Designing a minibinder against a Chitinivorax anti-anti-sigma factor

The target is an anti-anti-sigma factor from Chitinivorax, possibly one domain of it: MQIRTERSDRKMKLILAGYFTFDAYREFKNQYTPLLESGDFSELEIDLGQVEYLDSSALGMLLLLRERMDNKPVVLSNAQGTVKQVLEVANFHHLFTMR

The starting minibinder, and first parent, is: MTLEEVLEEMRKVREELASKKDLSEIIPELMRTTDEFDKLLEENGNDNGADHVEFLDMFVKDMTRNKSLRIILLLYASDLIDLVEKLLKRERRQ

A model of the two together, with the target as the first chain:
């Protein structure tokens, strides 16, 4: 999985591409951990538009990220196809802002 | 435990998840079996920086009132079974 980071003012965006599965956890954690440590942002967006596949481990990773964000909103954006369907089955709109 | 024993226990847990059995009876067994798998991965140098039982903790913690929890745990057990089967296939090839 490939990850790009974009910043606009105090809003951070991680753009994910490829397979969001168990094997991606080390890279995903390494990309967001410095952002959490800095504390200089108000919102984190995870752009799923280029994610081809998402498994149940990825759902766990997103929940863990949400906990580490400690009341700062996490946005899940641009989910498509089977990725969107899995997020709907998990009812993630109760836990995340989805757009 | 061995990978074969983890596989058998996880398949049993998946069958229970597919039944109407109370999740409160199943989750401790799923947690224990998943923890044994994580120990086997660590012992064999398969450390991707992830802890499968930690993801289960998050599912239970954040989704306790979610009607989809059983379905999510079924998906998770199936994903773990697939991973164990791949590791066993690789092991037998040697």
């Amino acid at each position: 999985m490939q990850i790009r980071t974009e910043r606009s003012d105090r809003k951070m965006k991680l753009i994910l591409a490829g397979y969001f599965t168990f094997d991606a956890y080390r890279e995903f954690k390494n990309q967001y951990t410095p952002l959490l440590e800095s504390g200089d942002f108000s919102e984190l967006e995870i752009d799923l538009g280029q994610v081809e596949y998402l498994d149940s481990s990825a759902l766990g990773m997103l929940l863990l990220l949400r906990e580490r964000m400690d009341n700062k909103p996490v946005v899940l954006s641009n989910a498509q196809g089977t990725v969107k369907q899995v997020l709907e089955v998990a009812n993630f709109h109760h836990l995340f802002t989805m757009r | 435990m061995t990978l074969e024993e983890v596989l058998e226990e996880m398949r049993k847990v998946r069958e229970e998840l597919a039944s109407k059995k109370d999740l409160s009876e199943i989750i401790p067994e799923l947690m224990r079996t998943t923890d044994e798998f994580d120990k086997l991965l660590e012992e064999n140098g398969n450390d991707n920086g992830a802890d499968h039982v930690e993801f289960l903790d998050m599912f239970v913690k954040d989704m306790t009132r979610n009607k989809s929890l059983r379905i999510i745990l079924l998906l998770y057990a199936s994903d773990l079974i697939d991973l164990v089967e791949k590791l066993l296939k690789r092991e037998r090839r040697q």

All structures and binding outcomes here come from computational prediction, and none has been measured.

Binder F59, in the third helix, rests on target L59, G60 and L63, while binder D62 forms a salt bridge with target R66. Is it true that F to R at position 59 with D to N at 62 would leave predicted binding unaffected? No, it drops sharply, and the variant has no reliable placement on the target. Putting a charge against a nonpolar patch and neutralizing a salt bridge could each contribute.

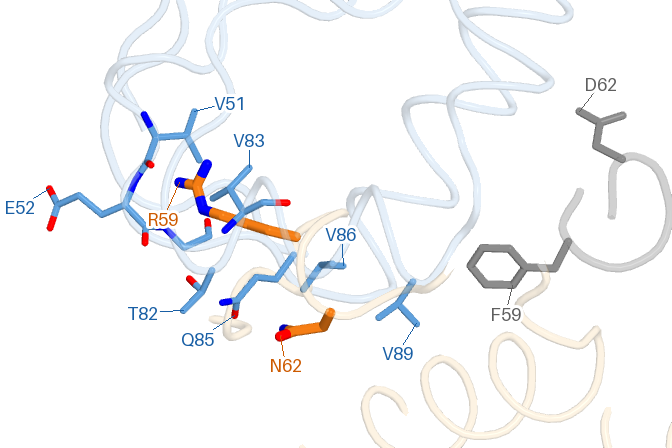
F to R at 59 and D to N at 62, laid onto the parent's pose near target Y53, V86 and V89, with old side chains gray, new ones orange and target residues blue. Dashes in these pictures mark polar contacts in a single prediction; some don't hold up in repeat predictions, and the text doesn't count them.

Binder D47 holds target R26 through a salt bridge and a backbone hydrogen bond. Could D to E at position 47, with F to M at 59 on the L59, G60 and L63 patch, give a tighter hold? No, the predicted hold is far looser. The binder shifts: E47 only grazes R26, which pairs with binder D51 instead, and M59 keeps just G60. Flexible methionine may cover the patch less well than a ring, though the substitutions cannot be separated.

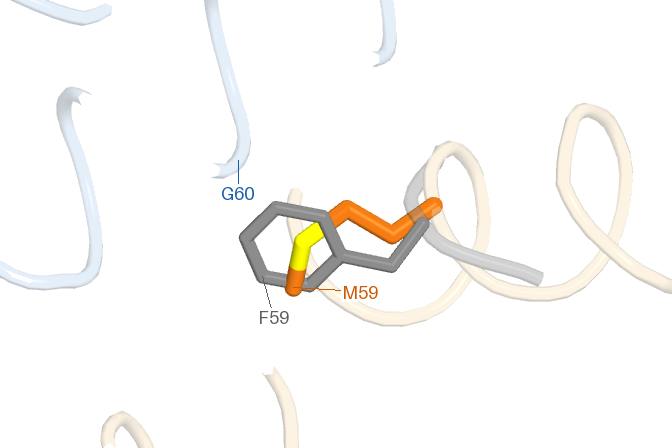
F to M at 59 beside target G60, with the parent laid onto the new pose.

Binder Y76, in the fourth helix, lies against target S56, and D62 pairs with target R66. With D to Y at position 62 and Y to M at 76, is the variant stronger or weaker than the parent? Much weaker in the prediction, with no dependable pose. Losing the acid opposite R66 or the ring over S56 could be responsible.

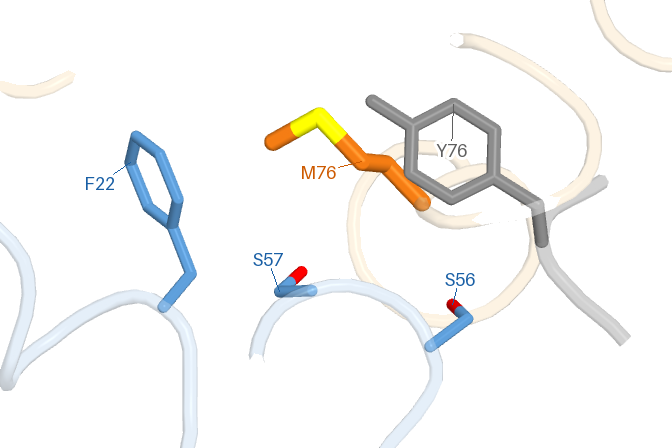
Y to M at 76, with target F22, S56 and S57.

Binder M63, in a loop, contacts target L63, A90 and F92, while binder L75, in the fourth helix, only brushes target S56. Does the binder bind better with M to I at position 63 and L to M at 75? Yes, predicted binding improves, and this variant becomes the parent. M75 settles against target S56 and V86, and binder F59 also reaches S56. I63 makes only faint contacts, and binder N66 loses its hydrogen bonds to target A90 and N91. Methionine's longer reach at 75 plausibly outweighs those losses, but neither substitution is tested alone.

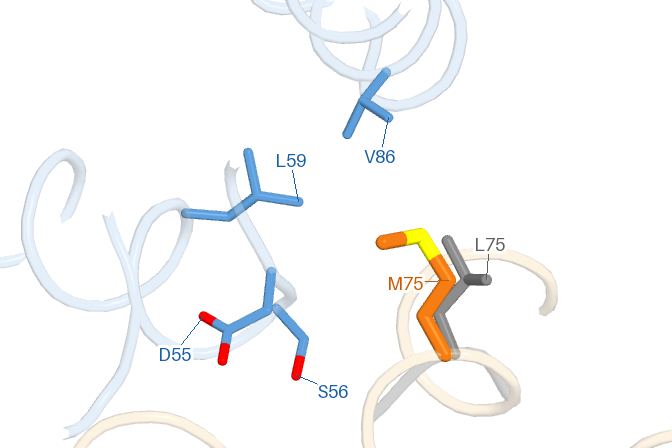
L to M at 75, with target D55, S56, L59 and V86.

Binder F55, in the third helix, sits among target F22, Y25, S57, G60 and M61. Does F to A at position 55 make a better binder? No, it is predicted to be far worse, and no trustworthy complex forms. Target G60 has no side chain, leaving room for a ring to lie against the helix, and alanine is probably too small to fill that space.

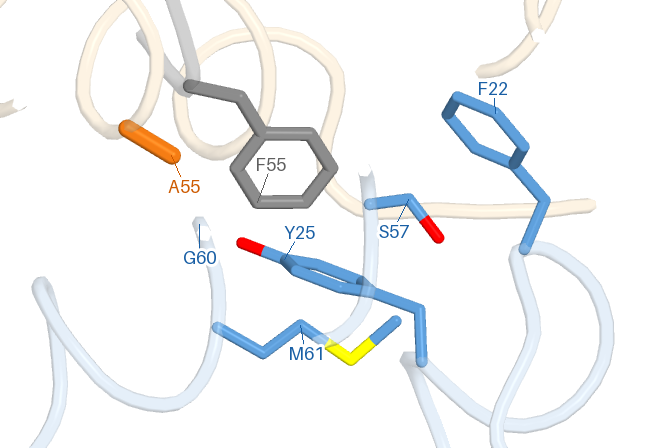
F to A at 55, with target F22, Y25, S57, G60 and M61.

Binder D79, in the fourth helix, hydrogen bonds to target S56 and its backbone, but sits near the like charge of target D55. Would D to V at position 79 leave binding unaffected? No, predicted binding falls steeply and the pose becomes uncertain. Valine removes the repulsion, but its side chain cannot hydrogen bond, which suggests that the bonds to S56 are worth more than the repulsion costs.

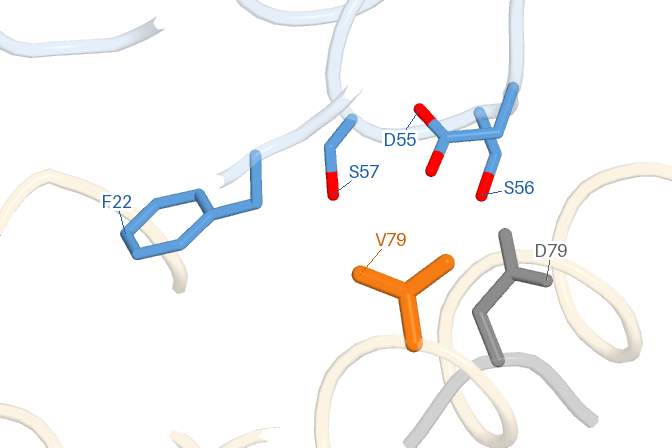
D to V at 79, with target F22, D55, S56 and S57.

Binder G49 lightly touches target Y25 and R26, and M75 rests on target S56 and V86. Could G to F at position 49 with M to Y at 75 tighten the hold? No, the modelled hold is much looser. F49 merely skims target F22, Y75 loses V86 and hardly meets S56, and binder A50 leaves target F22 and Y25. The rings seem to add bulk without finding a fit.

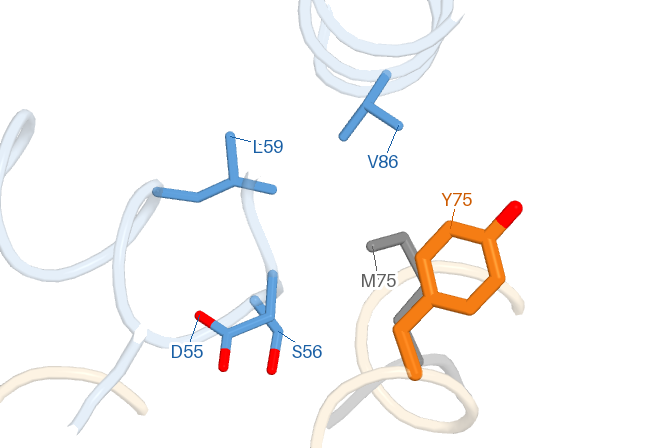
M to Y at 75, with target D55, S56, L59 and V86.

Binder K61 forms a salt bridge with target E67, and D79 bonds to target S56. Which better describes a variant with K to E at position 61 and D to Q at 79, stronger or weaker than the parent? Far weaker, by prediction, with no reliable pose. E61 would face another acid, and glutamine may be too long to reproduce aspartate's hydrogen bonds. Either could explain the drop.

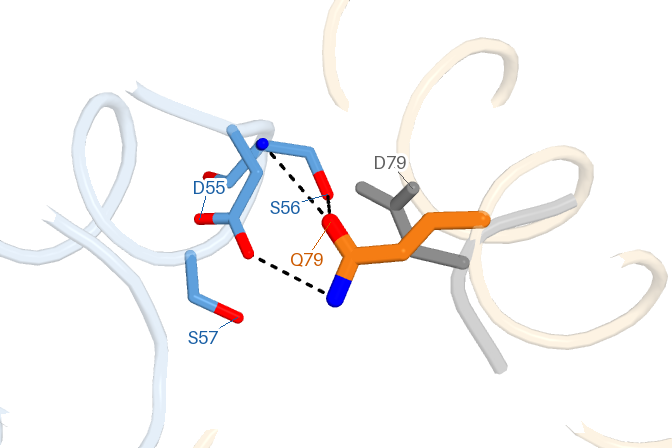
D to Q at 79, with target D55, S56 and S57.

Binder H52, in the third helix, leans on target F22. Does the binder bind better with H to Y at position 52? Yes, it is predicted to, and the variant becomes the parent. Y52 still meets F22, but the surroundings change: binder Y76, D79 and L80 now touch F22, while N48, A50 and F55 let go of it. The larger ring may suit this aromatic residue and help bring it against the fourth helix.

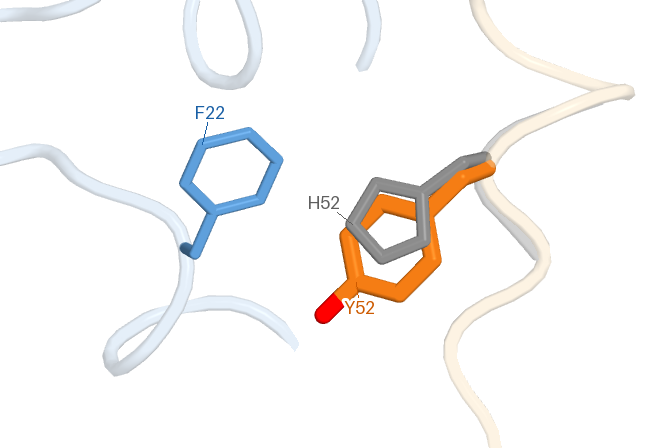
H to Y at 52, with target F22.

Binder F59 covers target L59, G60 and L63, and Y76 now touches target F22 and S56. Do F to Q at position 59 and Y to M at 76 make a better binder? No, the prediction is far worse and gives no credible pose. An amide is probably a poor match for the leucine patch, although the ring at 76 disappears too and may share the blame.

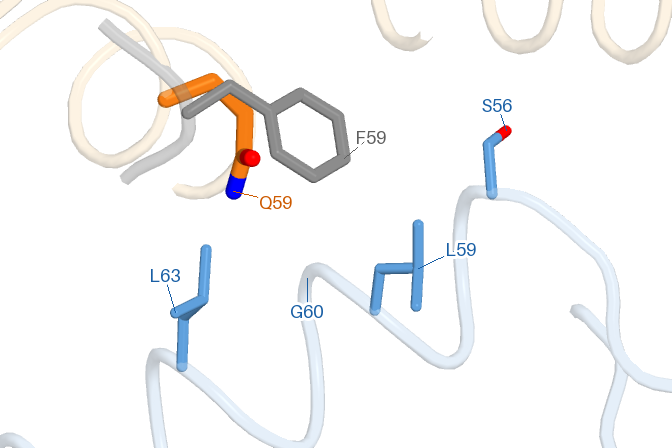
F to Q at 59, laid onto the parent's pose, with target S56, L59, G60 and L63.

Binder I72, in the fourth helix, nestles against target L59 and A90, along from Y76 on target F22 and S56. Is it true that I to Y at position 72 with Y to R at 76 would leave binding unaffected? No, computed binding drops sharply, and the variant finds no settled position. Tyrosine may crowd a site suited to an aliphatic side chain, while arginine brings charge to an uncharged contact.

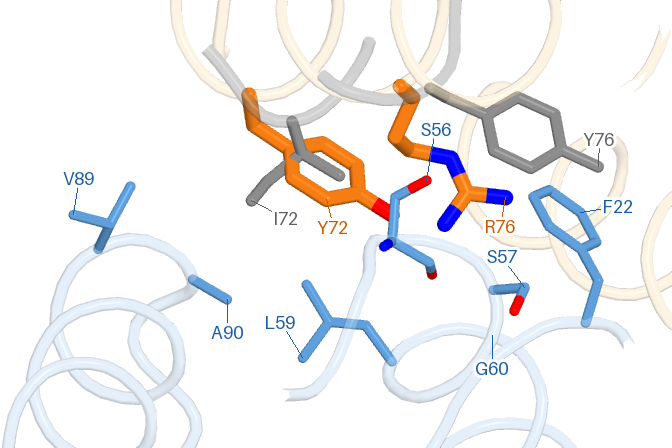
I to Y at 72 and Y to R at 76, laid onto the parent's pose, with target F22, S56, L59 and A90.

Binder A50 rests on target Y25, and I63 just brushes target A90. Could A to D at position 50 with I to H at 63 give a tighter hold? No, a far looser one is predicted. D50 has no lasting target contact, and H63 only grazes target A90 and L95. Binder D47 also loses its backbone hydrogen bond to target R26, and I72 leaves target L59. Both substitutions add polarity without gaining a polar partner, which may explain the loss.

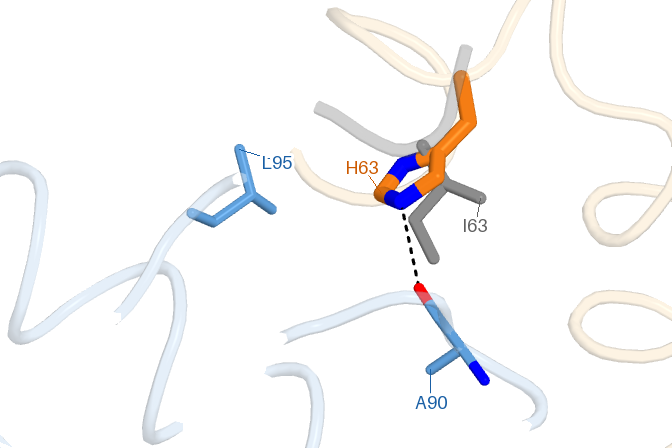
I to H at 63, with target A90 and L95.

Binder L80 touches target F22, while I63 has only its faint contact with target A90. Is a variant with I to V at position 63 and L to F at 80 stronger or weaker than the parent? It is predicted to be much weaker. V63 does reach target L63, but F80 has no consistent target contact, binder M58, I71 and Y76 lose contacts, and binder D62 comes near the like charge of target E67. The pair appears to unsettle the wider interface.

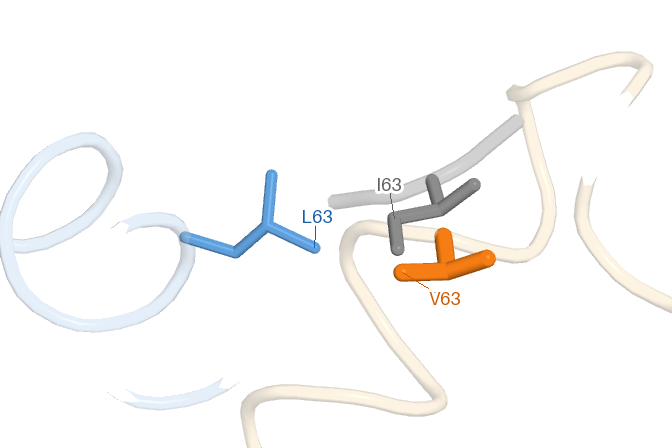
I to V at 63 beside target L63, with the parent laid onto the new pose.

Binder F55 now lies against target Y25, S57, G60 and M61. Does the binder bind better with F to Y at position 55? No, predicted binding is worse. Y55 keeps all but Y25. Binder Y76, D79 and L80 lose target F22, though L83 gains it. The ring still fits, so the cost may come from how this parent rearranges around the added hydroxyl.

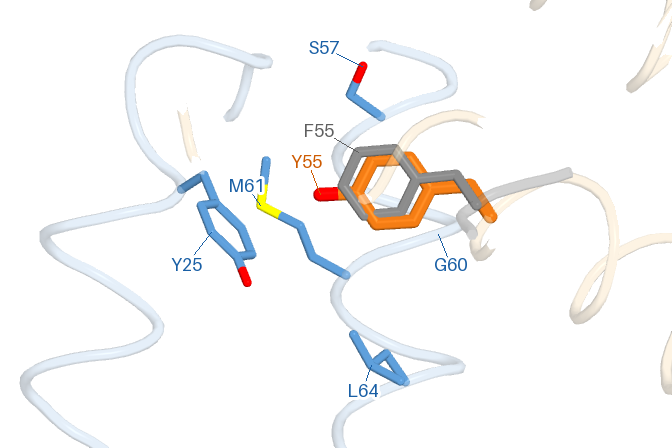
F to Y at 55, with target Y25, S57, G60, M61 and L64.

Binder D51, in the third helix, has no stable target contact, and I72 sits on target L59 and A90. Do D to E at position 51 and I to V at 72 make a better binder? Yes, according to the prediction, and the variant becomes the parent. E51 reaches target F22 and Y25 and hydrogen bonds to Y25, while V72 keeps L59 and A90. Binder N48 and F55 regain F22 as Y76 releases it. Glutamate's extra length is a plausible cause, though the smaller valine may also help.

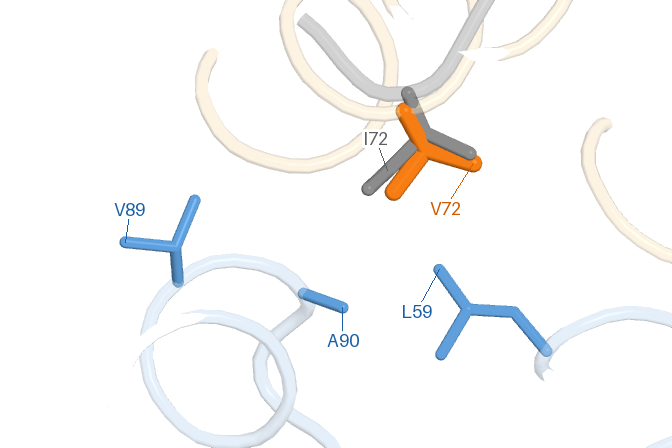
I to V at 72, with target L59, V89 and A90.

Binder F59 spans target S56, L59, G60 and L63 in this parent. Would F to I at position 59 leave binding unaffected? No, predicted binding drops. I59 loses target L59 and only skims the others, and the hydrogen bond from binder E51 to target Y25 disappears. Being hydrophobic is apparently not enough here, and the patch seems to need the breadth of a ring.

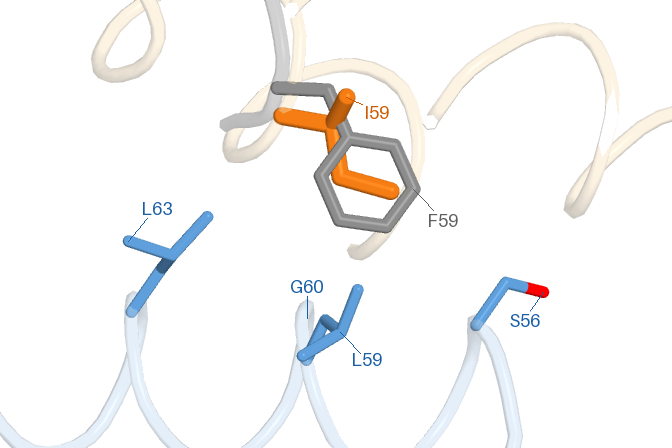
F to I at 59, with target S56, L59, G60 and L63.

With E51 and V72 in place, binder F55 contacts target F22, S57, G60 and M61. Could F to Y at position 55 tighten the hold in this setting? No, the predicted hold stays similar, and the parent is kept. Y55 preserves those contacts, although binder E51 loses its hydrogen bond to target Y25. The cost of the hydroxyl seems to depend on its neighbors, and it brings no gain in either parent.

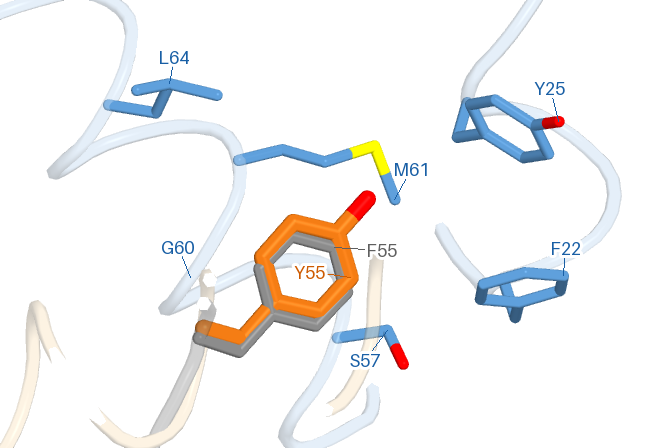
F to Y at 55, with target F22, Y25, S57, G60, M61 and L64.

Binder S68, early in the fourth helix, hydrogen bonds to the backbone of target V89 and touches target A90. Is the variant with S to A at position 68 stronger or weaker than the parent? Weaker, as modelled. A68 keeps A90 but loses the hydrogen bond, and binder M75 slips off target D55. Binder D47 regains a backbone hydrogen bond to target R26, yet serine's hydroxyl probably matters more by securing this edge.

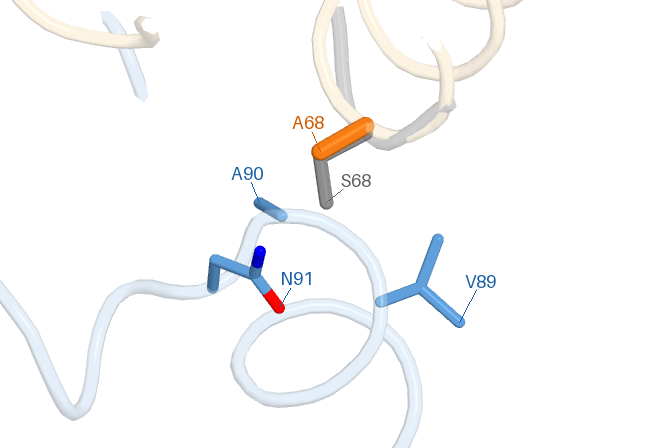
S to A at 68, with target V89, A90 and N91.

The best design carries D to E at 51, H to Y at 52, M to I at 63, I to V at 72 and L to M at 75. Its modelled interface is confident, and it is predicted to bind far better than the start: MTLEEVLEEMRKVREELASKKDLSEIIPELMRTTDEFDKLLEENGNDNGAEYVEFLDMFVKDITRNKSLRIVLLMYASDLIDLVEKLLKRERRQ

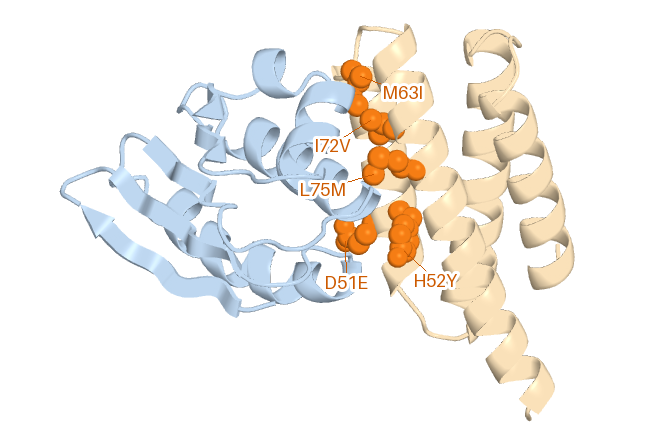
The whole final complex, with the target pale blue, the binder pale orange and side chains that differ from the start as orange spheres.

What does this target want from a binder? The predictions favor phenylalanine at binder positions 55 and 59, covering the helical surface around target G60, with tyrosine at 52 against target F22. They also favor aspartate at 79 bonding to target S56, despite nearby D55, and serine at 68 bonding to the backbone of target V89.

Support is less direct for residues changed only in pairs. On the binder, these include E51 reaching target Y25, a compact V72 on target L59 and A90, a flexible M75 reaching target V86, Y76 over target S56, and K61 and D62 opposite target E67 and R66.

The predictions argue against removing the rings at binder 55 and 59 or the hydrogen bonding side chains at 68 and 79. On the paired evidence, they also discourage new rings at 49, 72, 75 or 80, polar residues on nonpolar patches, and disruption of the salt bridges.